# Designing a nanobody against dephospho-CoA kinase

The target is dephospho-CoA kinase, the enzyme that completes coenzyme A synthesis.

Target sequence: MSPIKIALTGGIACGKSNVAQLFENLGTEVISLDELSRQVVVPGSAGLSELVDHFGDSILEADKSLDRKVLREILLDNKANQQLIEDILHPKILEKMQMAIKNSKKSLIIVEIPLLVEKNLAYLFDRAIIIDCNEQNQLKRLIKRENIDKNSAKSLIYTQTSAENRLKLADQLPIDVIENNSEIFELKQKVQNLYQKLINL

Starting nanobody: EVQLVESGGGLVQPGRSLTLSCAASGFISSDFVMGWYRQAPGKQRELVAAIKDGRTLYADSVKGRFTISRDNAKNSIYLQMNSLRPEDTALYYCAAKVFLLDEFSDYWGQGTQVTVSS

Co-folded model of the target and the binder:
């Protein structure tokens, strides 16, 4: 029986990683899309090999790992390079994600995707969990965590889609919203309650 | 290699205007945040204005006086600064926040000085 596929997303500094950890502690399989993205370009991977075929050995460090700085500069050289690299890597990232889902022995699998809306990936999932918090808490947490001023923190929030726009995911799939404006204890209770709902579907 | 080069700074009297320009080498998609930051002596660098996909964000202290704009064909951003005040005196930096390979990278210019004094 295939697991229920759940996307976990939310605003910066709203506690998505804490929620992911709490679900993992309850026995849910949790996958980070960012980690899969790194895995597709490790030494020996098909992703790195194809990049080398296109761009040459100049994208490699001395130890044969990907020189991410060089690759980033190639990406920023022109739009065609950006498209080519995305076309090489995107299918491999999705294949790794889908294989992890297929091989899961759990009834629930959560895929952590900070940019779910921006990357238009909701179609891959049965449900989404959205971690929300008010802007005042986002600002306070970012200022403390990054040691930056208020306006710089606003700029980081601005790099993502709006909380309102994330809630529009309800037009595509069932959503569950966890509001994280309080202490970790209250967040843990909310996660436990949601977990019980999800395992009884 | 992405480089950001600011220009247009100078000495101006209070109440006057300046336009700052920032040219970027390479391809900076409109999806990436570009912006202006400033740093006065003895203070931390602070955001002045940012732009992404035509949407703009301003620091409260400059809202209504400053306007950021972007010319994707020239790979450039601009800061129109009207009604300048002595407290706007600072070194102004152009910055790009680039998200590629599932990582953010910041690129900064060298800065251009704006001095507002009578």
């Amino acid at each position: 029986m295939s697991p229920i596929k759940i996307a976990l997303t939310g605003g910066i500094a709203c506690g998505k990683s804490n929620v992911a950890q709490l679900f993992e502690n309850l026995g849910t399989e949790v996958i980070s899309l960012d980690e899969l993205s790194r895995q597709v370009v490790v030494p020996g991977s098909a992703g790195l090999s194809e990049l080398v075929d296109h761009f040459g050995d100049s994208i490699l460090e001395a130890d044969k790992s990907l020189d991410r700085k060089v690759l980033r500069e190639i990406l920023l050289d022109n739009k065609a390079n950006q498209q080519l690299i995305e076309d090489i890597l995107h299918p491999k990232i999705l294949e790794k994600m889908q294989m992890a889902i297929k091989n899961s022995k759990k009834s629930l699998i959560i895929v952590e995707i900070p940019l779910l809306v921006e990357k238009n990936l909701a179609y891959l999932f049965d449900r989404a969990i959205i971690i929300d918090c008010n802007e005042q808490n986002q600002l306070k947490r970012l200022i403390k965590r990054e040691n930056i001023d208020k306006n710089s923190a606003k700029s980081l929030i601005y790099t993502q889609t709006s909380a309102e726009n994330r809630l529009k995911l309800a037009d595509q799939l069932p959503i569950d919203v966890i509001e994280n404006n309080s202490e970790i204890f209250e967040l843990k209770q909310k996660v436990q309650n949601l977990y019980q709902k999800l395992i009884n579907l | 290699e992405v480089q950001l080069v600011e220009s247009g700074g100078g000495l101006v009297q209070p109440g006057r205007s300046l336009t700052l320009s920032c040219a970027a080498s390479g391809f900076i998609s409109s999806d990436f945040v570009m912006g202006w930051y400033r740093q006065a002596p003895g203070k931390q660098r602070e955001l002045v204005a940012a732009i992404k996909d035509g949407r703009t964000l301003y620091a409260d202290s400059v809202k209504g006086r400053f306007t950021i704009s972007r010319d994707n064909a020239k790979n450039s951003i601009y800061l129109q600064m009207n009604s300048l005040r002595p407290e706007d005196t600072a070194l102004y930096y152009c910055a790009a926040k680039v998200f590629l390979l599932d990582e953010f990278s910041d690129y900064w210019g060298q800065g251009t000085q704006v001095t507002v004094s009578s």

The site on the target is mostly helical. Its stretch from R68 to I85 mixes leucines (L71, L75, L76) with charged residues such as R72 and E73. A more polar stretch runs from N151 to T161, and D34, R38 and K119 add further charges.

All structures and binding outcomes here come from computation, with nothing measured in the laboratory. Residues are numbered sequentially along each chain, without an antibody numbering scheme. Each candidate makes one or more swaps in the template, the best nanobody so far, and is compared with it. The first template is the starting nanobody, which has no reliable placement on the target.

## 1. V98->I

The swap V98->I, in CDR3, is predicted to be deleterious. Isoleucine keeps valine's branched shape and adds one carbon. Neither version is docked with any certainty, so contacts cannot explain the difference.

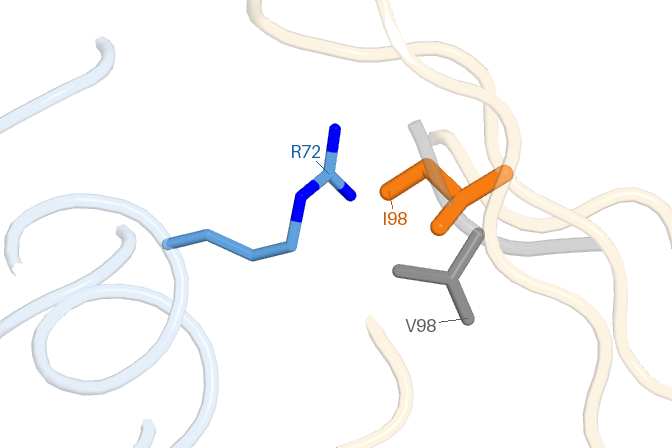
V98->I near target R72, with the old binder laid onto the new pose, the old side chain gray, the new one orange and target residues blue. The close-ups each come from a single predicted structure, whose polar contacts are dashed; the discussion ignores those that don't recur across predictions.

## 2. E103->Q

E103->Q, also in CDR3, is predicted to be deleterious. An amide replaces the acid, removing a negative charge at nearly constant size. The binding mode remains unresolved, so no partner for that charge can be identified.

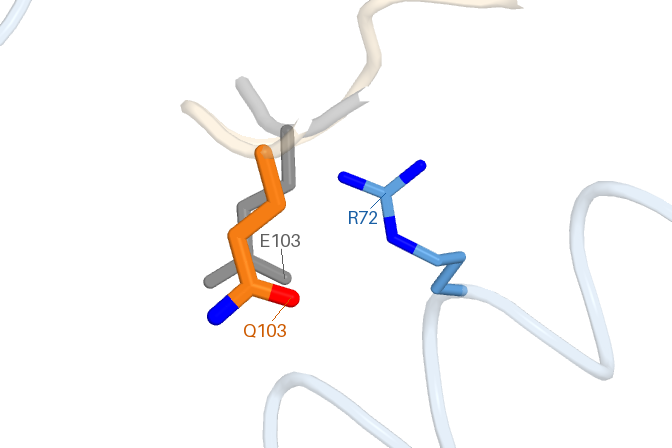
E103->Q and target R72, with the old binder superimposed on the new pose.

## 3. K52->F

For K52->F in CDR2, the predicted effect is deleterious. A flexible, positively charged side chain becomes a rigid aromatic one. Without a trustworthy pose before or after, it is unclear whether charge or shape matters.

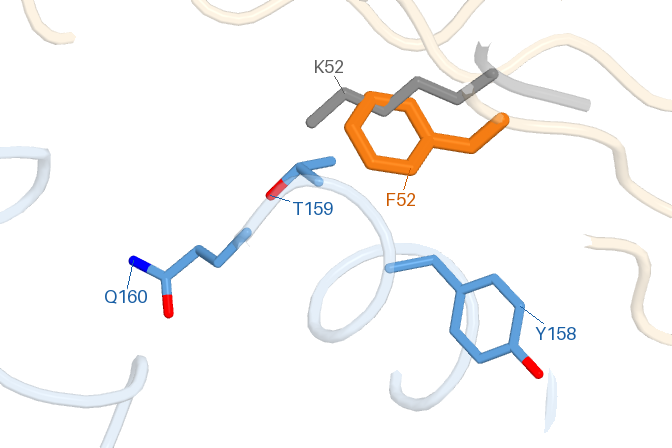
K52->F with target residues Y158, T159 and Q160.

## 4. F27->L, K52->L and F104->D

This candidate combines F27->L in CDR1, K52->L in CDR2 and F104->D in CDR3, and is predicted to be deleterious. It removes two aromatic rings and makes the net charge more negative. Its placement is still uncertain, and no single swap can be blamed.

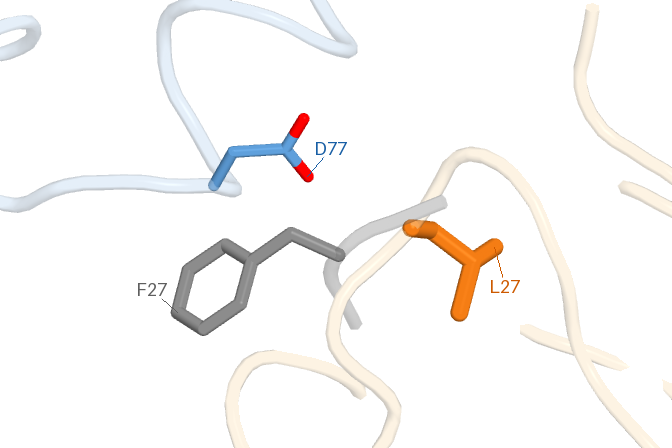
F27->L beside target D77, with the old binder overlaid on the new pose.

## 5. F99->Y

In CDR3, F99->Y is predicted to be neutral. The ring gains a hydroxyl that could form hydrogen bonds, but the nanobody still finds no definite position on the target. The template keeps F99.

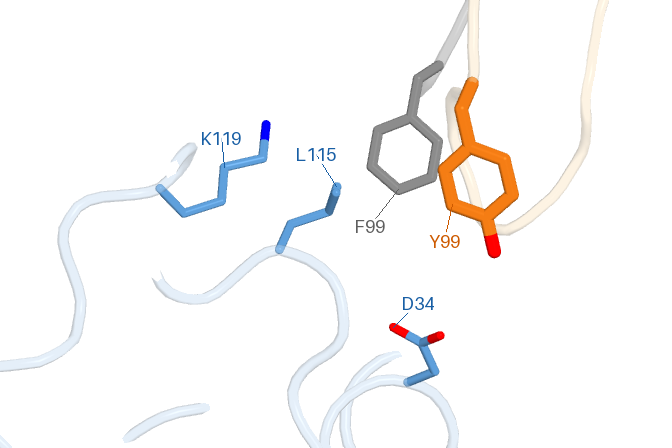
F99->Y with target residues D34, L115 and K119.

## 6. E103->T

E103->T in CDR3 comes out as deleterious in the prediction. Both uncharged replacements for this glutamate fare worse, which may mean that its charge is useful. The poses are too uncertain to support that idea with a contact, and the starting nanobody remains the template.

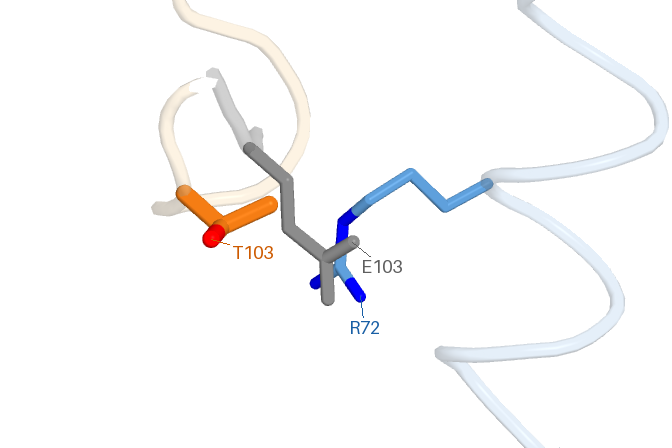
E103->T near target R72, with the old binder placed onto the new pose.

## 7. V33->K

The CDR1 swap V33->K is predicted to be strongly beneficial, and the candidate becomes the template. With valine there is no dependable pose. With lysine the complex is defined, and binder K33 hydrogen bonds to target S155 and T159, as well as to the backbone of S155.

Valine is short, and its side chain cannot donate hydrogen bonds. Lysine carries a donor on a long, flexible arm, well suited to hydroxyl and carbonyl oxygens. It plausibly anchors the nanobody against this polar helix.

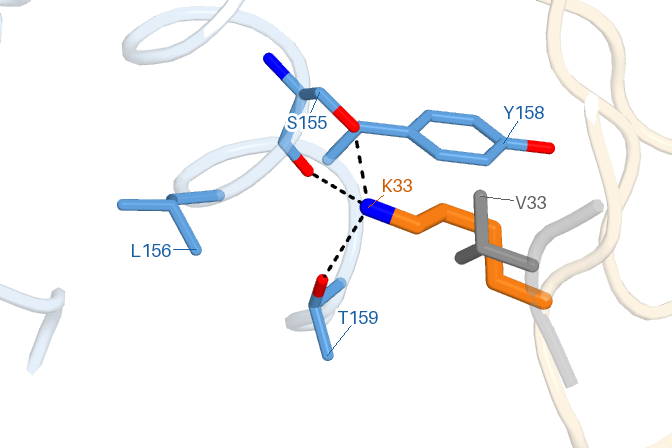
V33->K with target residues S155, L156, Y158 and T159.

## 8. F104->V

The prediction for F104->V in CDR3 is neutral. Neither side chain makes a consistent contact with the target, which probably explains why losing the ring matters so little. F104 stays in the template.

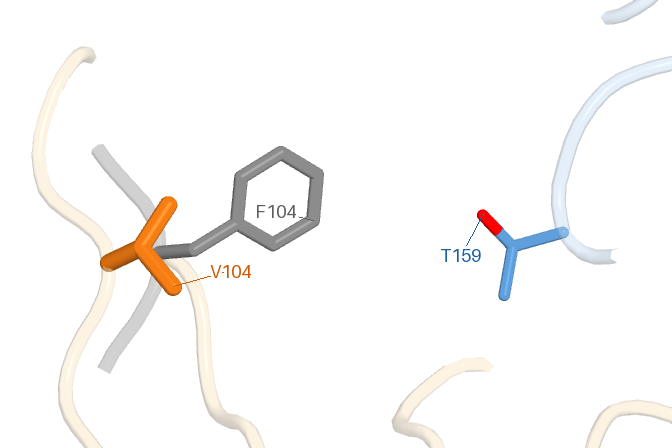
F104->V shown with target T159.

## 9. F27->S

F27->S in CDR1 is predicted to be strongly deleterious. In the template, F27 lies against target N78, K79 and Q82, while its backbone hydrogen bonds to that of target L76. With serine, the nanobody can no longer be placed reliably.

Polar residues still offer surfaces for a ring to rest on, such as flat amides and the hydrocarbon stem of lysine. Serine is probably too small to cover them.

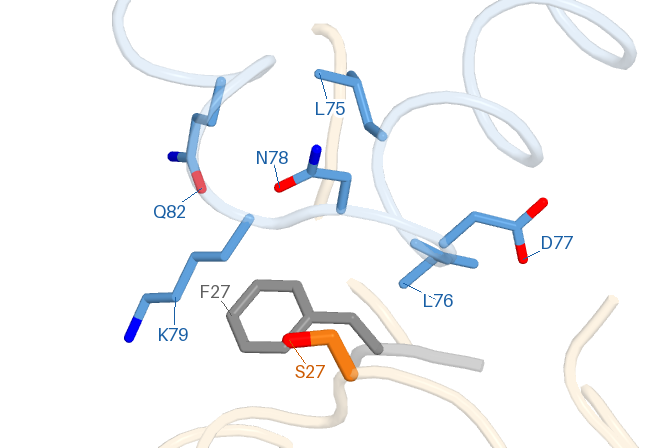
F27->S beside target residues L75 to K79 and Q82.

## 10. L57->Y

L57->Y, in CDR2, is predicted to be beneficial and is carried forward. The leucine contacts only target Y158. Tyrosine keeps that contact, extends across target N151, K154 and S155, and hydrogen bonds to N151. Elsewhere, binder K52 and R55 both come against target T159, and R55 also meets Q160, while binder L101 loses contact with target L89.

A broad ring with a polar tip seems well matched to a helix face that offers both packing surface and hydrogen bond partners. The closer fit of the rest of CDR2 may contribute too.

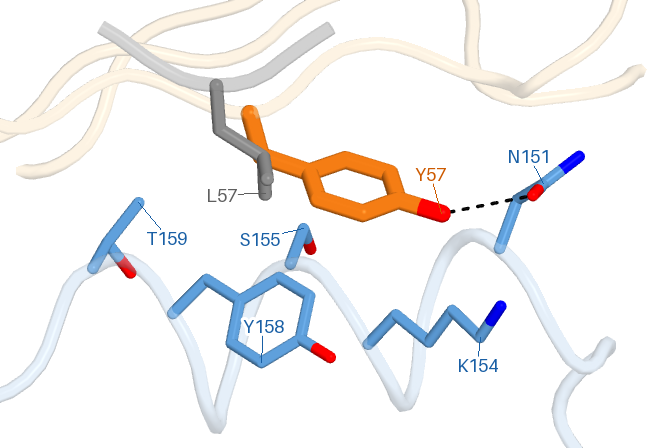
L57->Y with target residues N151, K154, S155, Y158 and T159.

## 11. F27->M, R55->Q and L101->M

Together, F27->M in CDR1, R55->Q in CDR2 and L101->M in CDR3 are predicted to be strongly deleterious. All three original residues touch the target: F27 at N78, K79 and Q82, R55 at T159 and Q160, and L101 at S37, V41 and R68. After the swaps, the pose becomes uncertain. Disturbing all three loops may remove too much support, but their separate effects are unknown.

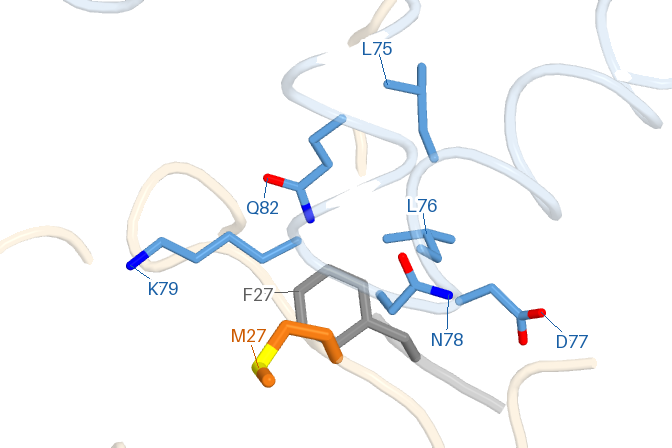
F27->M with target residues L75 to K79 and Q82.

## 12. I28->L

A strongly deleterious effect is predicted for I28->L in CDR1. Isoleucine only grazes target L76, yet its isomer leaves the nanobody without a settled pose. So light a contact does not explain the loss. One possibility is that isoleucine's branching near the backbone helps shape the loop that presents binder F27.

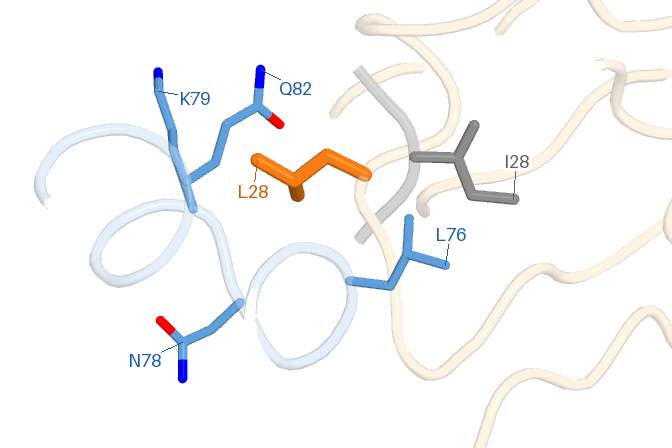
I28->L near target L76, N78, K79 and Q82, with the variant laid onto the earlier design's pose.

## 13. K52->L

On its own, K52->L in CDR2 is predicted to be strongly deleterious. The template's lysine rests against target T159, whereas the leucine variant has no clear binding mode. Phenylalanine also fares worse here, in candidate 3. Both results suggest that lysine's charge or flexibility suits this position better than a hydrophobic side chain, although no salt bridge to the target is seen.

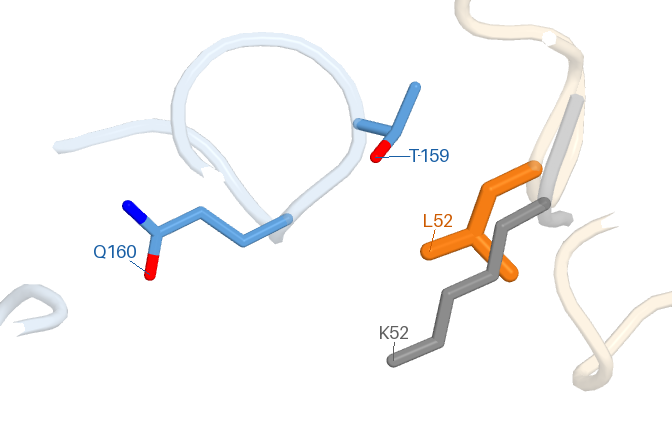
K52->L beside target T159 and Q160.

## 14. F27->V

For F27->V in CDR1, the prediction is strongly deleterious. Valine preserves the backbone hydrogen bond with target L76 and sits against L76 and N78, but it no longer reaches target K79 or Q82. The backbone bond therefore appears insufficient by itself. As with serine, the likely cost is the reach and area of the ring.

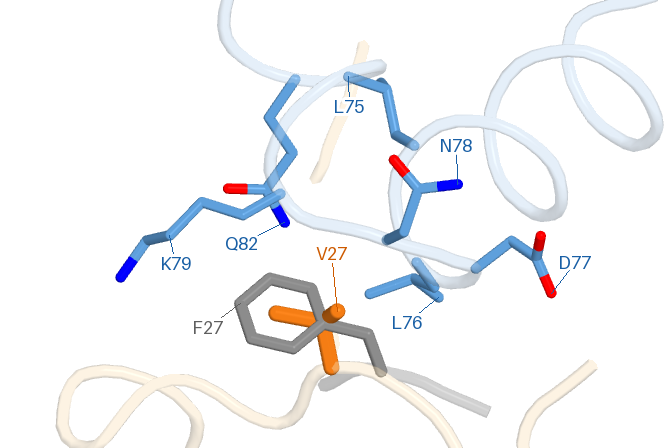
F27->V alongside target residues L75 to K79 and Q82.

## 15. K97->R, L100->F and S105->T

The CDR3 swaps K97->R, L100->F and S105->T are jointly predicted to be beneficial, and all three enter the template. Binder K97 has no persistent contact, while R97 just brushes target L156. F100 keeps leucine's contacts with target L71 and R72 and adds L75 and I85. T105, like the serine before it, touches target R72 and hydrogen bonds to it.

Nearby, binder L101 gains a hydrogen bond from its backbone to target R68. Binder D102 loses its salt bridge with R68 and comes close to the similarly charged target D34. Fuller coverage of the hydrophobic patch by F100 is a reasonable explanation for the net gain, but no candidate isolates that swap.

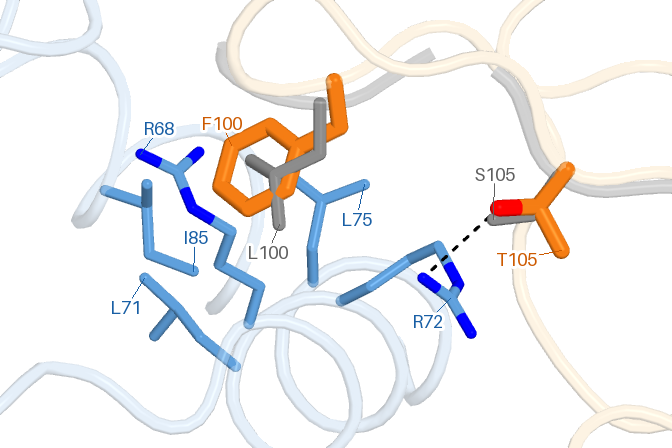
L100->F and S105->T with target residues R68, L71, R72, L75 and I85.

## 16. A50->L

A50->L in CDR2 is predicted to be strongly deleterious. Alanine makes light contact with target S155 and T159, while leucine only skims Y158. Binder L47 also loses its contact with target N151, and binder R55 loses both its packing against target T159 and its hydrogen bond to that residue's backbone. The larger side chain probably holds the helix away from neighbouring binder residues. A small residue can be valuable for the room it leaves.

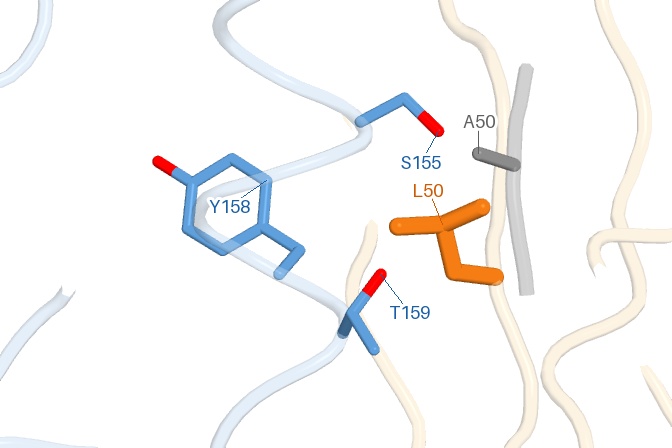
A50->L with target residues S155, Y158 and T159.

## 17. D102->W

The CDR3 swap D102->W is predicted to be deleterious, so the template is unchanged. Aspartate lies against target D34 and R38, close to the negative charge of the first and salt bridged to the second. Tryptophan touches both and adds target S37, but it removes the salt bridge along with the repulsion. The attraction may be worth more than the extra packing, or the bulky ring may fit poorly among these charges.

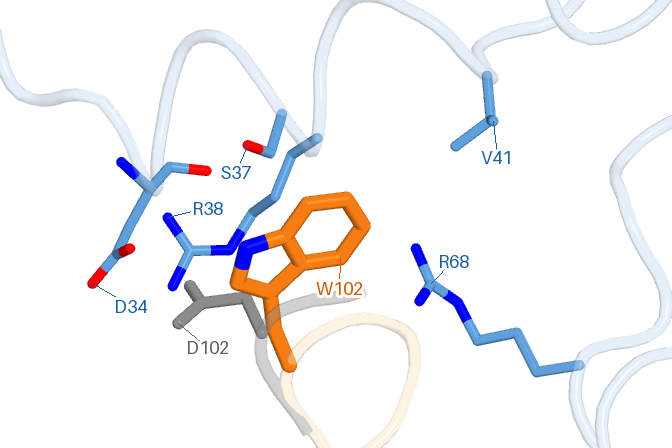
D102->W with target residues D34, S37, R38, V41 and R68.

## The final design and what the target asks for

Candidate 15 is the best design overall. It has a confidently modelled interface, and its accumulated swaps are predicted to be strongly beneficial relative to the start.

Final nanobody: EVQLVESGGGLVQPGRSLTLSCAASGFISSDFKMGWYRQAPGKQRELVAAIKDGRTYYADSVKGRFTISRDNAKNSIYLQMNSLRPEDTALYYCAARVFFLDEFTDYWGQGTQVTVSS

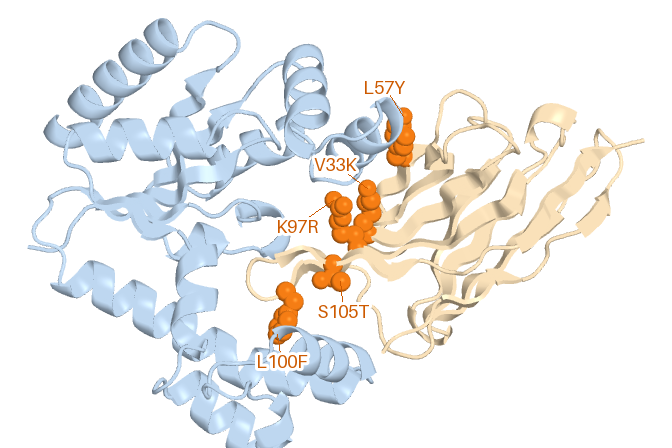
The final complex, with the target pale blue, the binder pale orange and the side chains that differ from the start as orange spheres.

This design carries V33->K, L57->Y, K97->R, L100->F and S105->T.

Along the target's N151 to T161 stretch, the predictions favor long side chains that can hydrogen bond. Binder K33 bonds to target S155, and binder Y57 covers the helix while bonding to N151. Binder K52 rests on target T159, and binder R55 bonds to the backbone of T159 and Q160. Alanine at binder position 50 appears to leave room for this close approach.

On the target's R68 to I85 stretch, the predictions favor aromatic and aliphatic packing bordered by hydrogen bonds. Binder F27 spans target N78, K79 and Q82, while binder F32, V98 and F100 cover the target's leucines. Binder T105 and Y107 bond to target R72, although these and several other modelled contacts are not tested individually. Among the charges, binder D102 pairs with target R38, and binder D31 with target K119.

The predictions argue against shrinking binder F27, making K52 hydrophobic, enlarging A50 to leucine or trading D102 for a bulky aromatic. They also favor keeping I28, where even a conservative swap is costly despite very little direct contact with the target.